Interviewer: What is the target, and where is its site?

Designer: It is a bacteriophage protein from Burkholderiaceae, possibly a single domain, and the site spans strands and loops. Every structure and binding outcome here is predicted, not measured.

Interviewer: The target sequence is: MSYELPRAAKLKKQVESKYIGLDAGRTHKAGKKVKVQRSPAEPGLFIIWFGKTEIAKVPALQLSETIEYIDGRPVL

The binder is an antibody Fv, numbered sequentially along each chain, and starts as: VH: QVQLQQWGAGLLKPSETLSLTCAVYGGSISSYAWSWIRQPPGKGLEWIGEISVGVKPNYNPSLKSRVTMSVDTSKNQFSLKVSSVTAADTAVYFCARVSGGSRALDVWGKGTTVTVSS VL: QSVLTQPPSASGTPGQRVSISCSGSSSNIGEMYVWWYQQLPGTAPKLLIFNDNKRPSGVPDRFSGSKSGTSASLAISGLRSEDEADYYCAAFDPILFAYVFGTGTKVTVL

Predicted structure:
Amino acid sequence: MSYELPRAAKLKKQVESKYIGLDAGRTHKAGKKVKVQRSPAEPGLFIIWFGKTEIAKVPALQLSETIEYIDGRPVL
Amino acid sequence: QVQLQQWGAGLLKPSETLSLTCAVYGGSISSYAWSWIRQPPGKGLEWIGEISVGVKPNYNPSLKSRVTMSVDTSKNQFSLKVSSVTAADTAVYFCARVSGGSRALDVWGKGTTVTVSS
Amino acid sequence: QSVLTQPPSASGTPGQRVSISCSGSSSNIGEMYVWWYQQLPGTAPKLLIFNDNKRPSGVPDRFSGSKSGTSASLAISGLRSEDEADYYCAAFDPILFAYVFGTGTKVTVL
């Protein structure tokens, strides 16, 4: 699959994460620094990384309301 | 203490489907993620995938088209199927528990030898 | 398929220090945790080090892990005959969205 390395971003709104592989997680507030990548496994989804062990999956249509890239790159 | 017991058919012909089951003792299958790993004779470890209750499985991209994993909470078991096997699928197959915080494979089954005849 | 690169073998005499390198990439070892597994002959692997440098309960402190850049290292100090085993590093690769294992290192105690 063609994909980019995770890119630095921050949350625009509250997001619920899950620990990788579990149906359990926690809440993160707007302003939290994260890394975002296009999902290599699920077309149409993006992965938001909270550190190295927690993620959220976000549809492409919802990405611009959810995050903004720290380097100013426009969200799709 | 959590223990894993695994079983399944050990000898297959090419094109058959490999089917393995891993039972979890001393803990709930719902509390962790679970993984399958294989090791061809004399070779290294290859991660196959992981699954947990309520979460879509994640598979190694090199095997994804042929692999299905499932969980049976009523039996406290999880399973692996690999379709269309060839000699390249001959290996010892291990099931393992994925720890929640570290994502380490911290409990392992003893392994099941699967041989695909040529 | 991406793998983490380890030397095929390492050796030492009892009491010596042996180190095993694990070379990866900026996306896996550089960004993600490294784990180490010990596989004694004829057995399943056992978790030895997690999160780069932490030991599970029951693993002696003569086993230590470290990481610098895109490489990780396992060190065994005070080498003992029971340390003769295969050792594998592992990391998650977010580009593949998969765990990758190292190529494995056989440690021999002379």
């Amino acid at each position: 699959m063609s994909y980019e390395l995770p890119r630095a971003a921050k949350l625009k709104k509250q997001v619920e994460s899950k620990y990788i592989g579990l149906d359990a997680g926690r809440t993160h507030k707007a302003g939290k620094k994260v890394k975002v990548q296009r999902s290599p496994a699920e077309p149409g989804l993006f992965i938001i990384w909270f550190g190295k062990t927690e993620i959220a999956k976000v549809p492409a249509l919802q990405l611009s309301e959810t995050i903004e890239y720290i380097d100013g790159r426009p969200v799709l | 203490q959590v223990q894993l017991q695994q079983w399944g058919a050990g000898l297959l012909k090419p094109s058959e489907t490999l089917s393995l089951t891993c039972a979890v003792y001393g803990g709930s299958i719902s509390s962790y993620a679970w993984s399958w790993i294989r090791q061809p004779p004399g070779k290294g470890l290859e991660w196959i995938g992981e699954i947990s209750v309520g979460v879509k499985p994640n598979y190694n991209p090199s095997l994804k088209s042929r692999v299905t994993m499932s969980v049976d909470t009523s039996k406290n078991q999880f399973s692996l199927k690999v379709s269309s096997v060839t000699a390249a699928d001959t290996a010892v197959y291990f099931c393992a528990r994925v720890s929640g915080g570290s994502r380490a494979l911290d409990v392992w089954g003893k392994g099941t030898t699967v041989t695909v005849s040529s | 398929q991406s793998v983490l690169t380890q030397p095929p073998s390492a050796s030492g005499t009892p009491g010596q220090r042996v180190s095993i390198s694990c070379s990866g990439s900026s996306s896996n070892i550089g960004e993600m945790y490294v784990w180490w597994y010990q596989q004694l002959p004829g057995t399943a692997p056992k978790l030895l080090i997690f999160n780069d440098n932490k030991r599970p309960s029951g693993v002696p402190d003569r086993f230590s892990g470290s990481k610098s850049g895109t490489s990780a290292s396992l060190a065994i100090s005070g080498l003992r005959s029971e340390d003769e085993a295969d050792y594998y590093c592992a990391a998650f690769d977010p580009i593949l969205f998969a765990y990758v294992f190292g190529t494995g290192t056989k440690v021999t105690v002379l």

Light Phe97, in CDR-L3, rests against target Pro40 and Ile47. Is the Phe97Ile mutant a poorer binder?

Designer: Yes, it is predicted to be far poorer, with no reliable placement on the target. This nonpolar patch probably needs a broad aromatic ring.

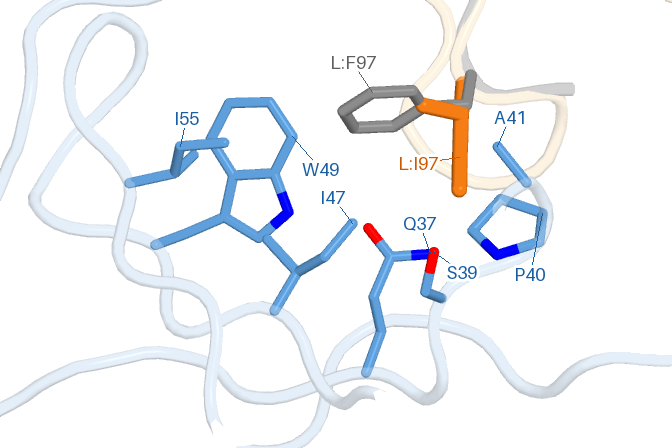
Light Phe97Ile is overlaid on the earlier pose near target Pro40 and Ile47, with the old side chain gray, the new orange and the target blue. The close-ups each come from a single predicted structure, whose polar contacts are dashed; the discussion ignores those that don't recur across predictions.

Interviewer: Heavy Gly101, in CDR-H3, grazes target Thr53. Does Gly101Ser hurt or help?

Designer: Neither, by prediction. Serine also just grazes Thr53, probably too short to add anything.

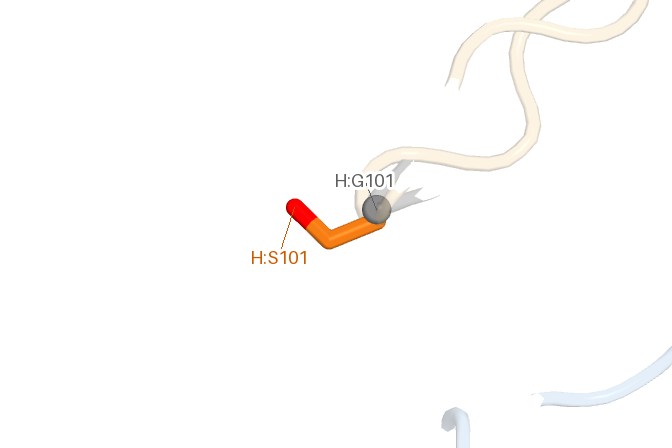
Heavy Gly101Ser is shown, with no target residue near enough to draw.

Interviewer: Heavy Ala33, in CDR-H1, brushes target Gly21 and Leu22. Is Ala33Thr better, worse or the same?

Designer: Predicted binding is worse, and the pose is uncertain. A branched side chain may crowd that target loop.

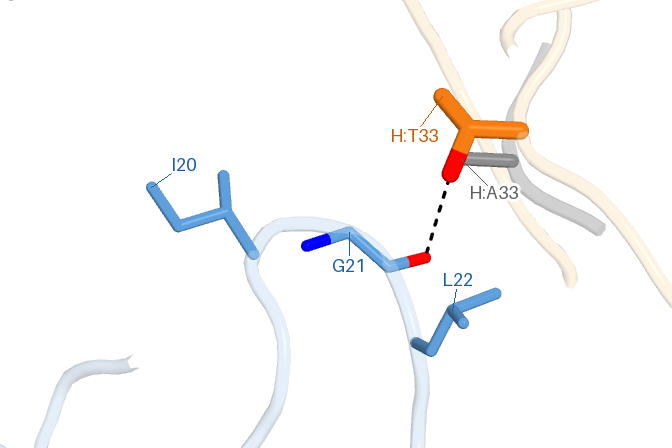
Heavy Ala33Thr appears beside target Gly21 and Leu22.

Interviewer: Heavy Ser52, in CDR-H2, hydrogen-bonds to the target's Gly21 backbone. Light Glu31, in CDR-L1, forms a salt bridge with target Lys35, and light Ile95 contacts target Tyr3. Do heavy Ser52Tyr, light Glu31Gln and light Ile95Asn together improve the binder?

Designer: It appears not; modelled binding worsens greatly. Without a dependable pose, I cannot apportion blame.

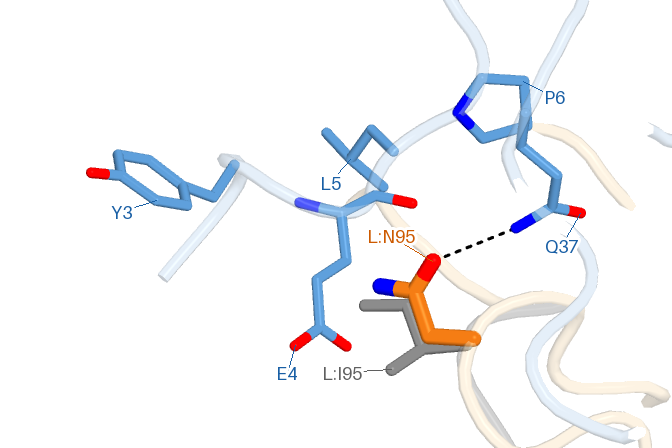
Light Ile95Asn appears near target Tyr3 and Gln37.

Interviewer: Light Pro94, in CDR-L3, hydrogen-bonds through its backbone to target Gln37. Is Pro94Ile a poorer binder?

Designer: No, it is predicted to be far better and becomes the current lead. Isoleucine keeps that bond and adds packing against target Pro6 and Trp49. Covering those nonpolar rings likely outweighs light Tyr33 losing contact with target Thr53.

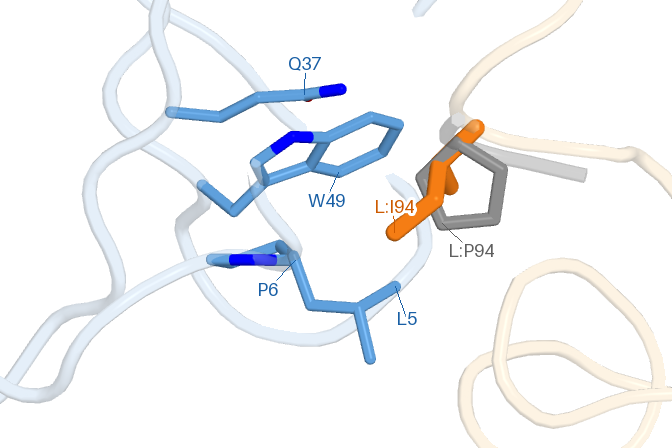
Light Pro94Ile is shown with target Pro6, Gln37 and Trp49.

Interviewer: Light Glu31 pairs with target Lys35. Does Glu31Gln alone hurt or help?

Designer: Neither, in the prediction, so glutamate stays. Glutamine only skims target Leu5, Pro6, Lys35 and Lys52, which suggests the salt bridge contributes little.

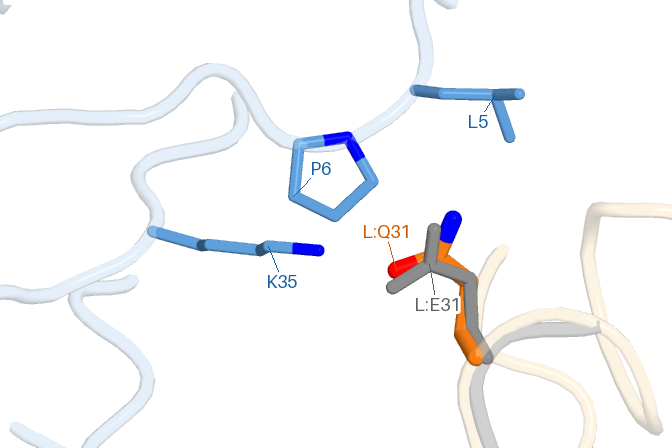
Light Glu31Gln appears beside target Pro6 and Lys35.

Interviewer: Heavy Val55 contacts target Gly21, Leu22 and Asp23. Heavy Arg103 lies against target Ile20 and hydrogen-bonds to its backbone, while light Met32 meets target Trp49 and Lys52. How does combining heavy Val55Arg, heavy Arg103Lys and light Met32Ala compare with the current lead?

Designer: It is predicted to bind far worse, with no trustworthy pose. Packing may suffer in both chains, but the effects cannot be separated.

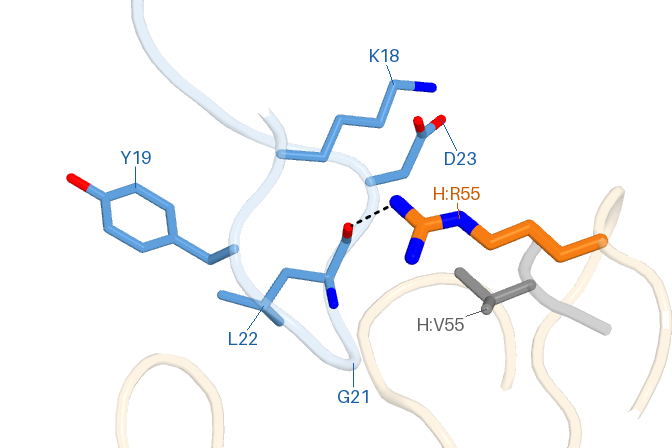
Heavy Val55Arg is shown near target Gly21, Leu22 and Asp23.

Interviewer: Light Tyr33, in CDR-L1, leans on target Lys52. Is the binder improved by Tyr33Asp?

Designer: It appears not; computed binding hardly changes, and tyrosine stays. Aspartate forms a salt bridge with Lys52, perhaps an even trade for the packing.

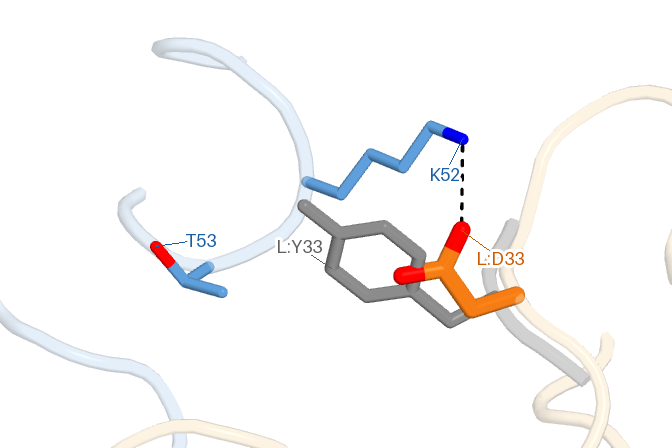
Light Tyr33Asp appears beside target Lys52 and Thr53.

Interviewer: Light Phe97 now touches target Pro40, Ile47 and Trp49. Is Phe97Trp a poorer binder?

Designer: No, a far better one by prediction, and it becomes the current lead. Tryptophan keeps those contacts and reaches target Ile55. Its larger ring probably fills a patch that isoleucine covers poorly.

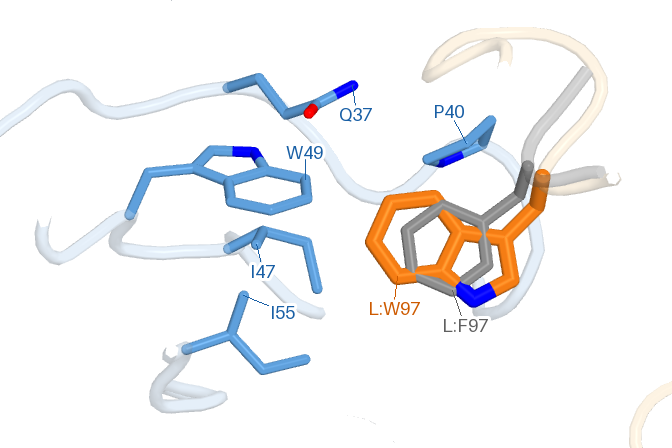
Light Phe97Trp is shown among target Pro40, Ile47, Trp49 and Ile55.

Interviewer: Heavy Ser52 still bonds to the target's Gly21 backbone. Does Ser52Asp hurt or help?

Designer: It hurts predicted binding. Aspartate scarcely reaches target Gly21 and Leu22, and heavy Val55 loses its packing on that loop. The likely trouble is giving up contacts with nothing in return.

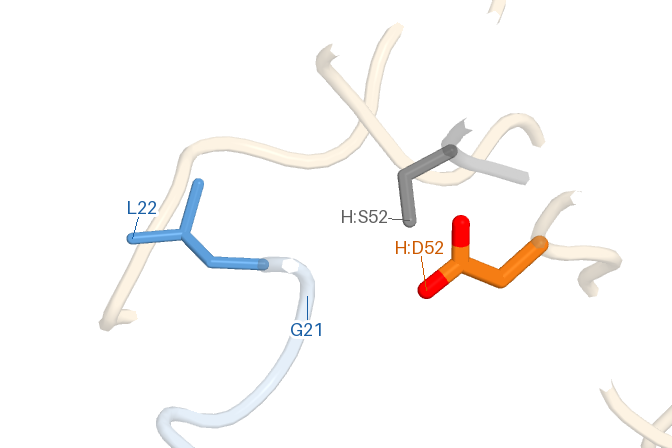
Heavy Ser52Asp appears beside target Gly21 and Leu22.

Interviewer: In the light chain, Ser27 brushes target Leu5, Glu31 contacts target Pro6 and Lys35, and Ile95 sits against target Tyr3. Is the mutant with Ser27Val, Glu31Pro and Ile95Asp better, worse or the same?

Designer: Far worse in the prediction, with no credible placement. Proline might distort CDR-L1, or aspartate might suit Tyr3 poorly, but neither is isolated.

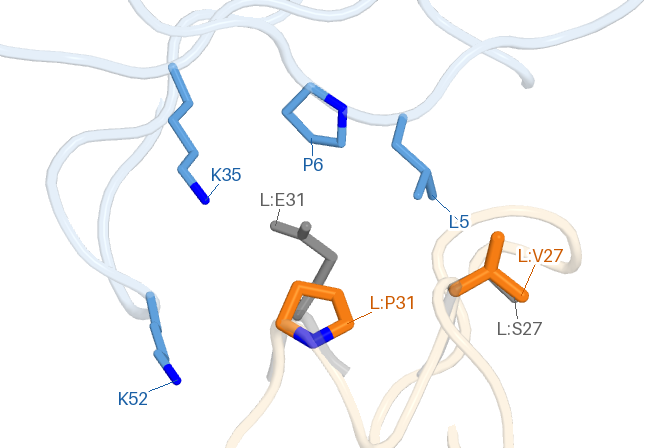
Light Glu31Pro and Ser27Val are overlaid on the earlier pose near target Leu5, Pro6 and Lys35.

Interviewer: In the heavy chain, Ser52 bonds to target Gly21, Gly101 grazes target Thr53, and Arg103 holds target Ile20. Do Ser52Glu, Gly101Arg and Arg103Met improve the binder?

Designer: It appears so; predicted binding improves, and all three enter the current lead. Glu52 forms a salt bridge with target Lys18 and touches Gly21. Arg101 lies against target Tyr19 and hydrogen-bonds to it, while Met103 contacts Ile20 and Thr53.

Heavy Val55 loses its packing, but heavy Tyr32 meets target Leu22, and heavy Ala33 settles against Gly21 with a backbone-to-backbone hydrogen bond. Longer side chains at 52 and 101 plausibly reach new partners, though no single mutation can take the credit.

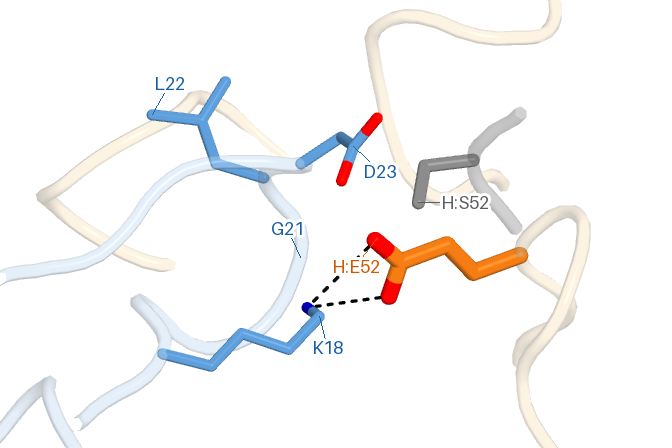
Heavy Ser52Glu is shown with target Lys18 and Gly21.

Interviewer: Light Met32, in CDR-L1, rests on target Trp49 and Lys52. Is Met32Phe a poorer binder?

Designer: Yes, far poorer as modelled. Phenylalanine keeps both contacts and adds target Thr53, and backbone hydrogen bonds appear from heavy Arg101 to Thr53 and light Glu31 to Lys52. Glu31 loses its salt bridge, but that seems dispensable, so the contacts do not explain the drop. Methionine's flexibility may matter.

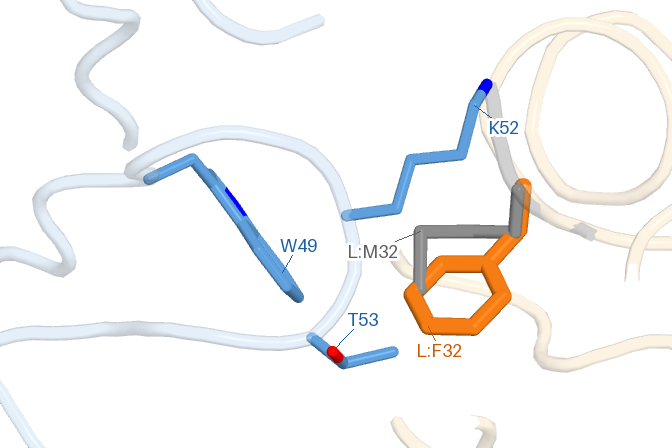
Light Met32Phe appears beside target Trp49, Lys52 and Thr53.

Interviewer: Heavy Tyr32 contacts target Leu22, heavy Glu52 engages target Lys18 and Gly21, and light Ser26 skims target Leu5. Do heavy Tyr32Thr, heavy Glu52Phe and light Ser26Trp together hurt or help?

Designer: They hurt predicted binding badly. Phe52 lies on target Leu22 and Asp23 without the salt bridge, while Thr32 and Trp26 make only glancing contacts. Lost charge pairing and lost tyrosine packing could both contribute.

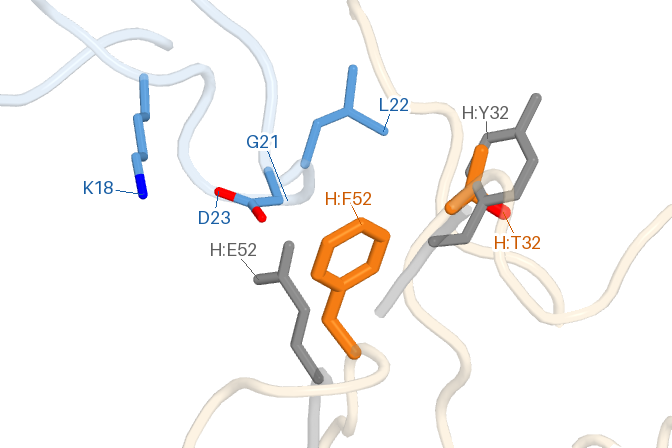
Heavy Glu52Phe and Tyr32Thr are shown near target Lys18, Leu22 and Asp23.

Interviewer: Heavy Gly100 brushes target Leu22, heavy Arg101 holds target Tyr19, and light Trp97 covers target Pro40, Ala41, Ile47 and Trp49. Is combining heavy Gly100Tyr, heavy Arg101Asn and light Trp97Leu better, worse or the same?

Designer: Far worse by prediction, and the pose is unresolved. That fits a need for an aromatic ring at light 97, without isolating it.

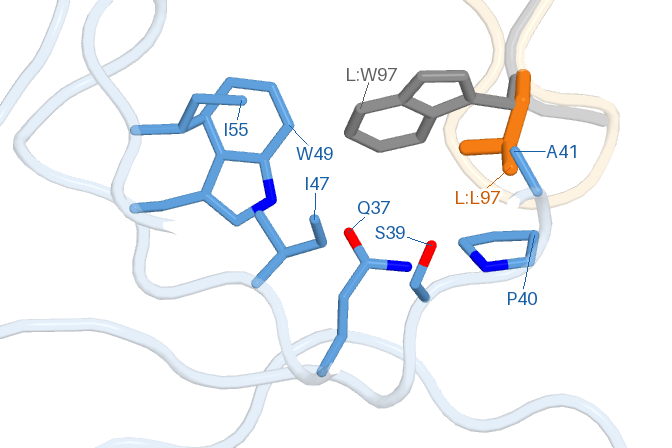
Light Trp97Leu is overlaid on the earlier pose near target Pro40, Ile47 and Trp49.

Interviewer: Heavy Glu52 pairs with target Lys18, heavy Arg101 with target Tyr19, and light Trp97 covers that same patch. Do heavy Glu52Ser, heavy Arg101His and light Trp97Phe improve the binder?

Designer: It appears not; computed binding worsens sharply. Serine regains its bond to target Gly21 and heavy Val55 repacks, but heavy Tyr32 and Ala33 lose their hold. Histidine merely grazes target Thr53, and phenylalanine keeps only target Ile47 and Trp49. The losses probably add up.

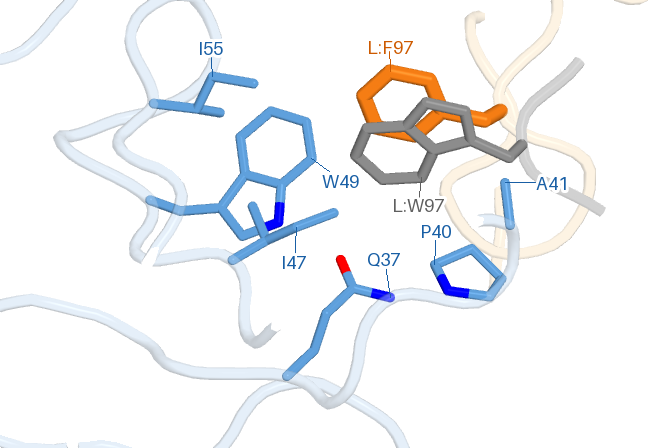
Light Trp97Phe appears among target Pro40, Ala41, Ile47 and Trp49.

Interviewer: Heavy Ala33 sits against target Gly21, their backbones hydrogen-bonded. Is Ala33Tyr a poorer binder?

Designer: Yes, it is predicted to be poorer. Tyrosine still touches Gly21 and hydrogen-bonds to target Lys18, but the backbone bond goes. Heavy Glu52 also leaves Gly21 and nears the like-charged target Asp23. As with threonine, extra bulk probably spoils a close fit.

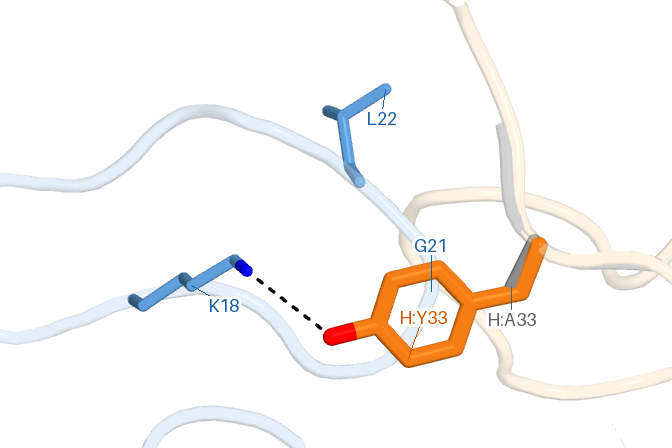
Heavy Ala33Tyr is shown with target Lys18 and Gly21.

Interviewer: Heavy Arg101 packs against and hydrogen-bonds to target Tyr19. Does Arg101Leu hurt or help?

Designer: It greatly hurts modelled binding. Leucine keeps the packing but cannot make the bond. Heavy Glu52 also loses target Gly21, and light Met32 loses target Lys52, so arginine's polar tip may steady the wider interface.

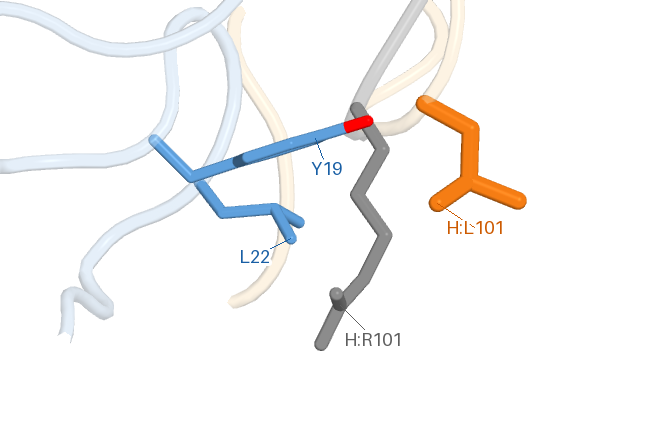
Heavy Arg101Leu appears beside target Tyr19 and Leu22.

Interviewer: Which design is best overall?

Designer: The one carrying light Pro94Ile and Phe97Trp with heavy Ser52Glu, Gly101Arg and Arg103Met. It is predicted to bind far better than the start, with a confidently modelled interface.

Its sequence is: VH: QVQLQQWGAGLLKPSETLSLTCAVYGGSISSYAWSWIRQPPGKGLEWIGEIEVGVKPNYNPSLKSRVTMSVDTSKNQFSLKVSSVTAADTAVYFCARVSGRSMALDVWGKGTTVTVSS VL: QSVLTQPPSASGTPGQRVSISCSGSSSNIGEMYVWWYQQLPGTAPKLLIFNDNKRPSGVPDRFSGSKSGTSASLAISGLRSEDEADYYCAAFDIILWAYVFGTGTKVTVL

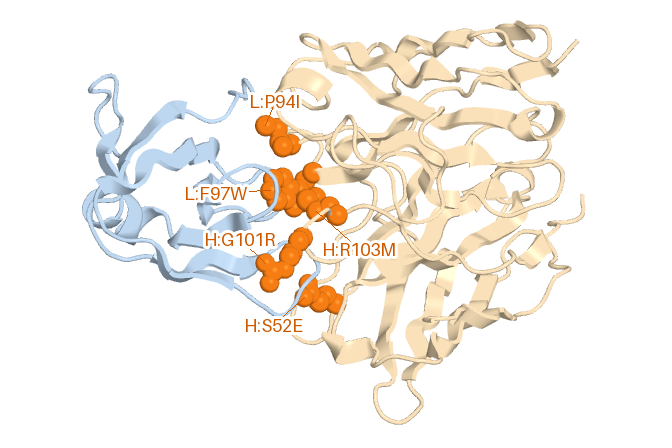
The whole final complex shows the target pale blue, the binder pale orange and the changed side chains as orange spheres.

Interviewer: What does this target want from a binder?

Designer: Most clearly, the predictions favor nonpolar bulk in CDR-L3: isoleucine at light 94 against target Pro6 and Trp49, and tryptophan at light 97 over target Pro40, Ile47 and Trp49. In the heavy chain, they favor arginine at 101 for target Tyr19, together with glutamate at 52 for target Lys18 and methionine at 103 for target Ile20, though those last two are supported only in combination.

They also favor keeping a small alanine at heavy 33 and a flexible methionine at light 32, while glutamine at light 31 and aspartate at light 33 look tolerable. They argue against aliphatic side chains at light 97, phenylalanine at light 32, added bulk at heavy 33, the shorter aspartate at heavy 52, and leucine in place of heavy Arg101.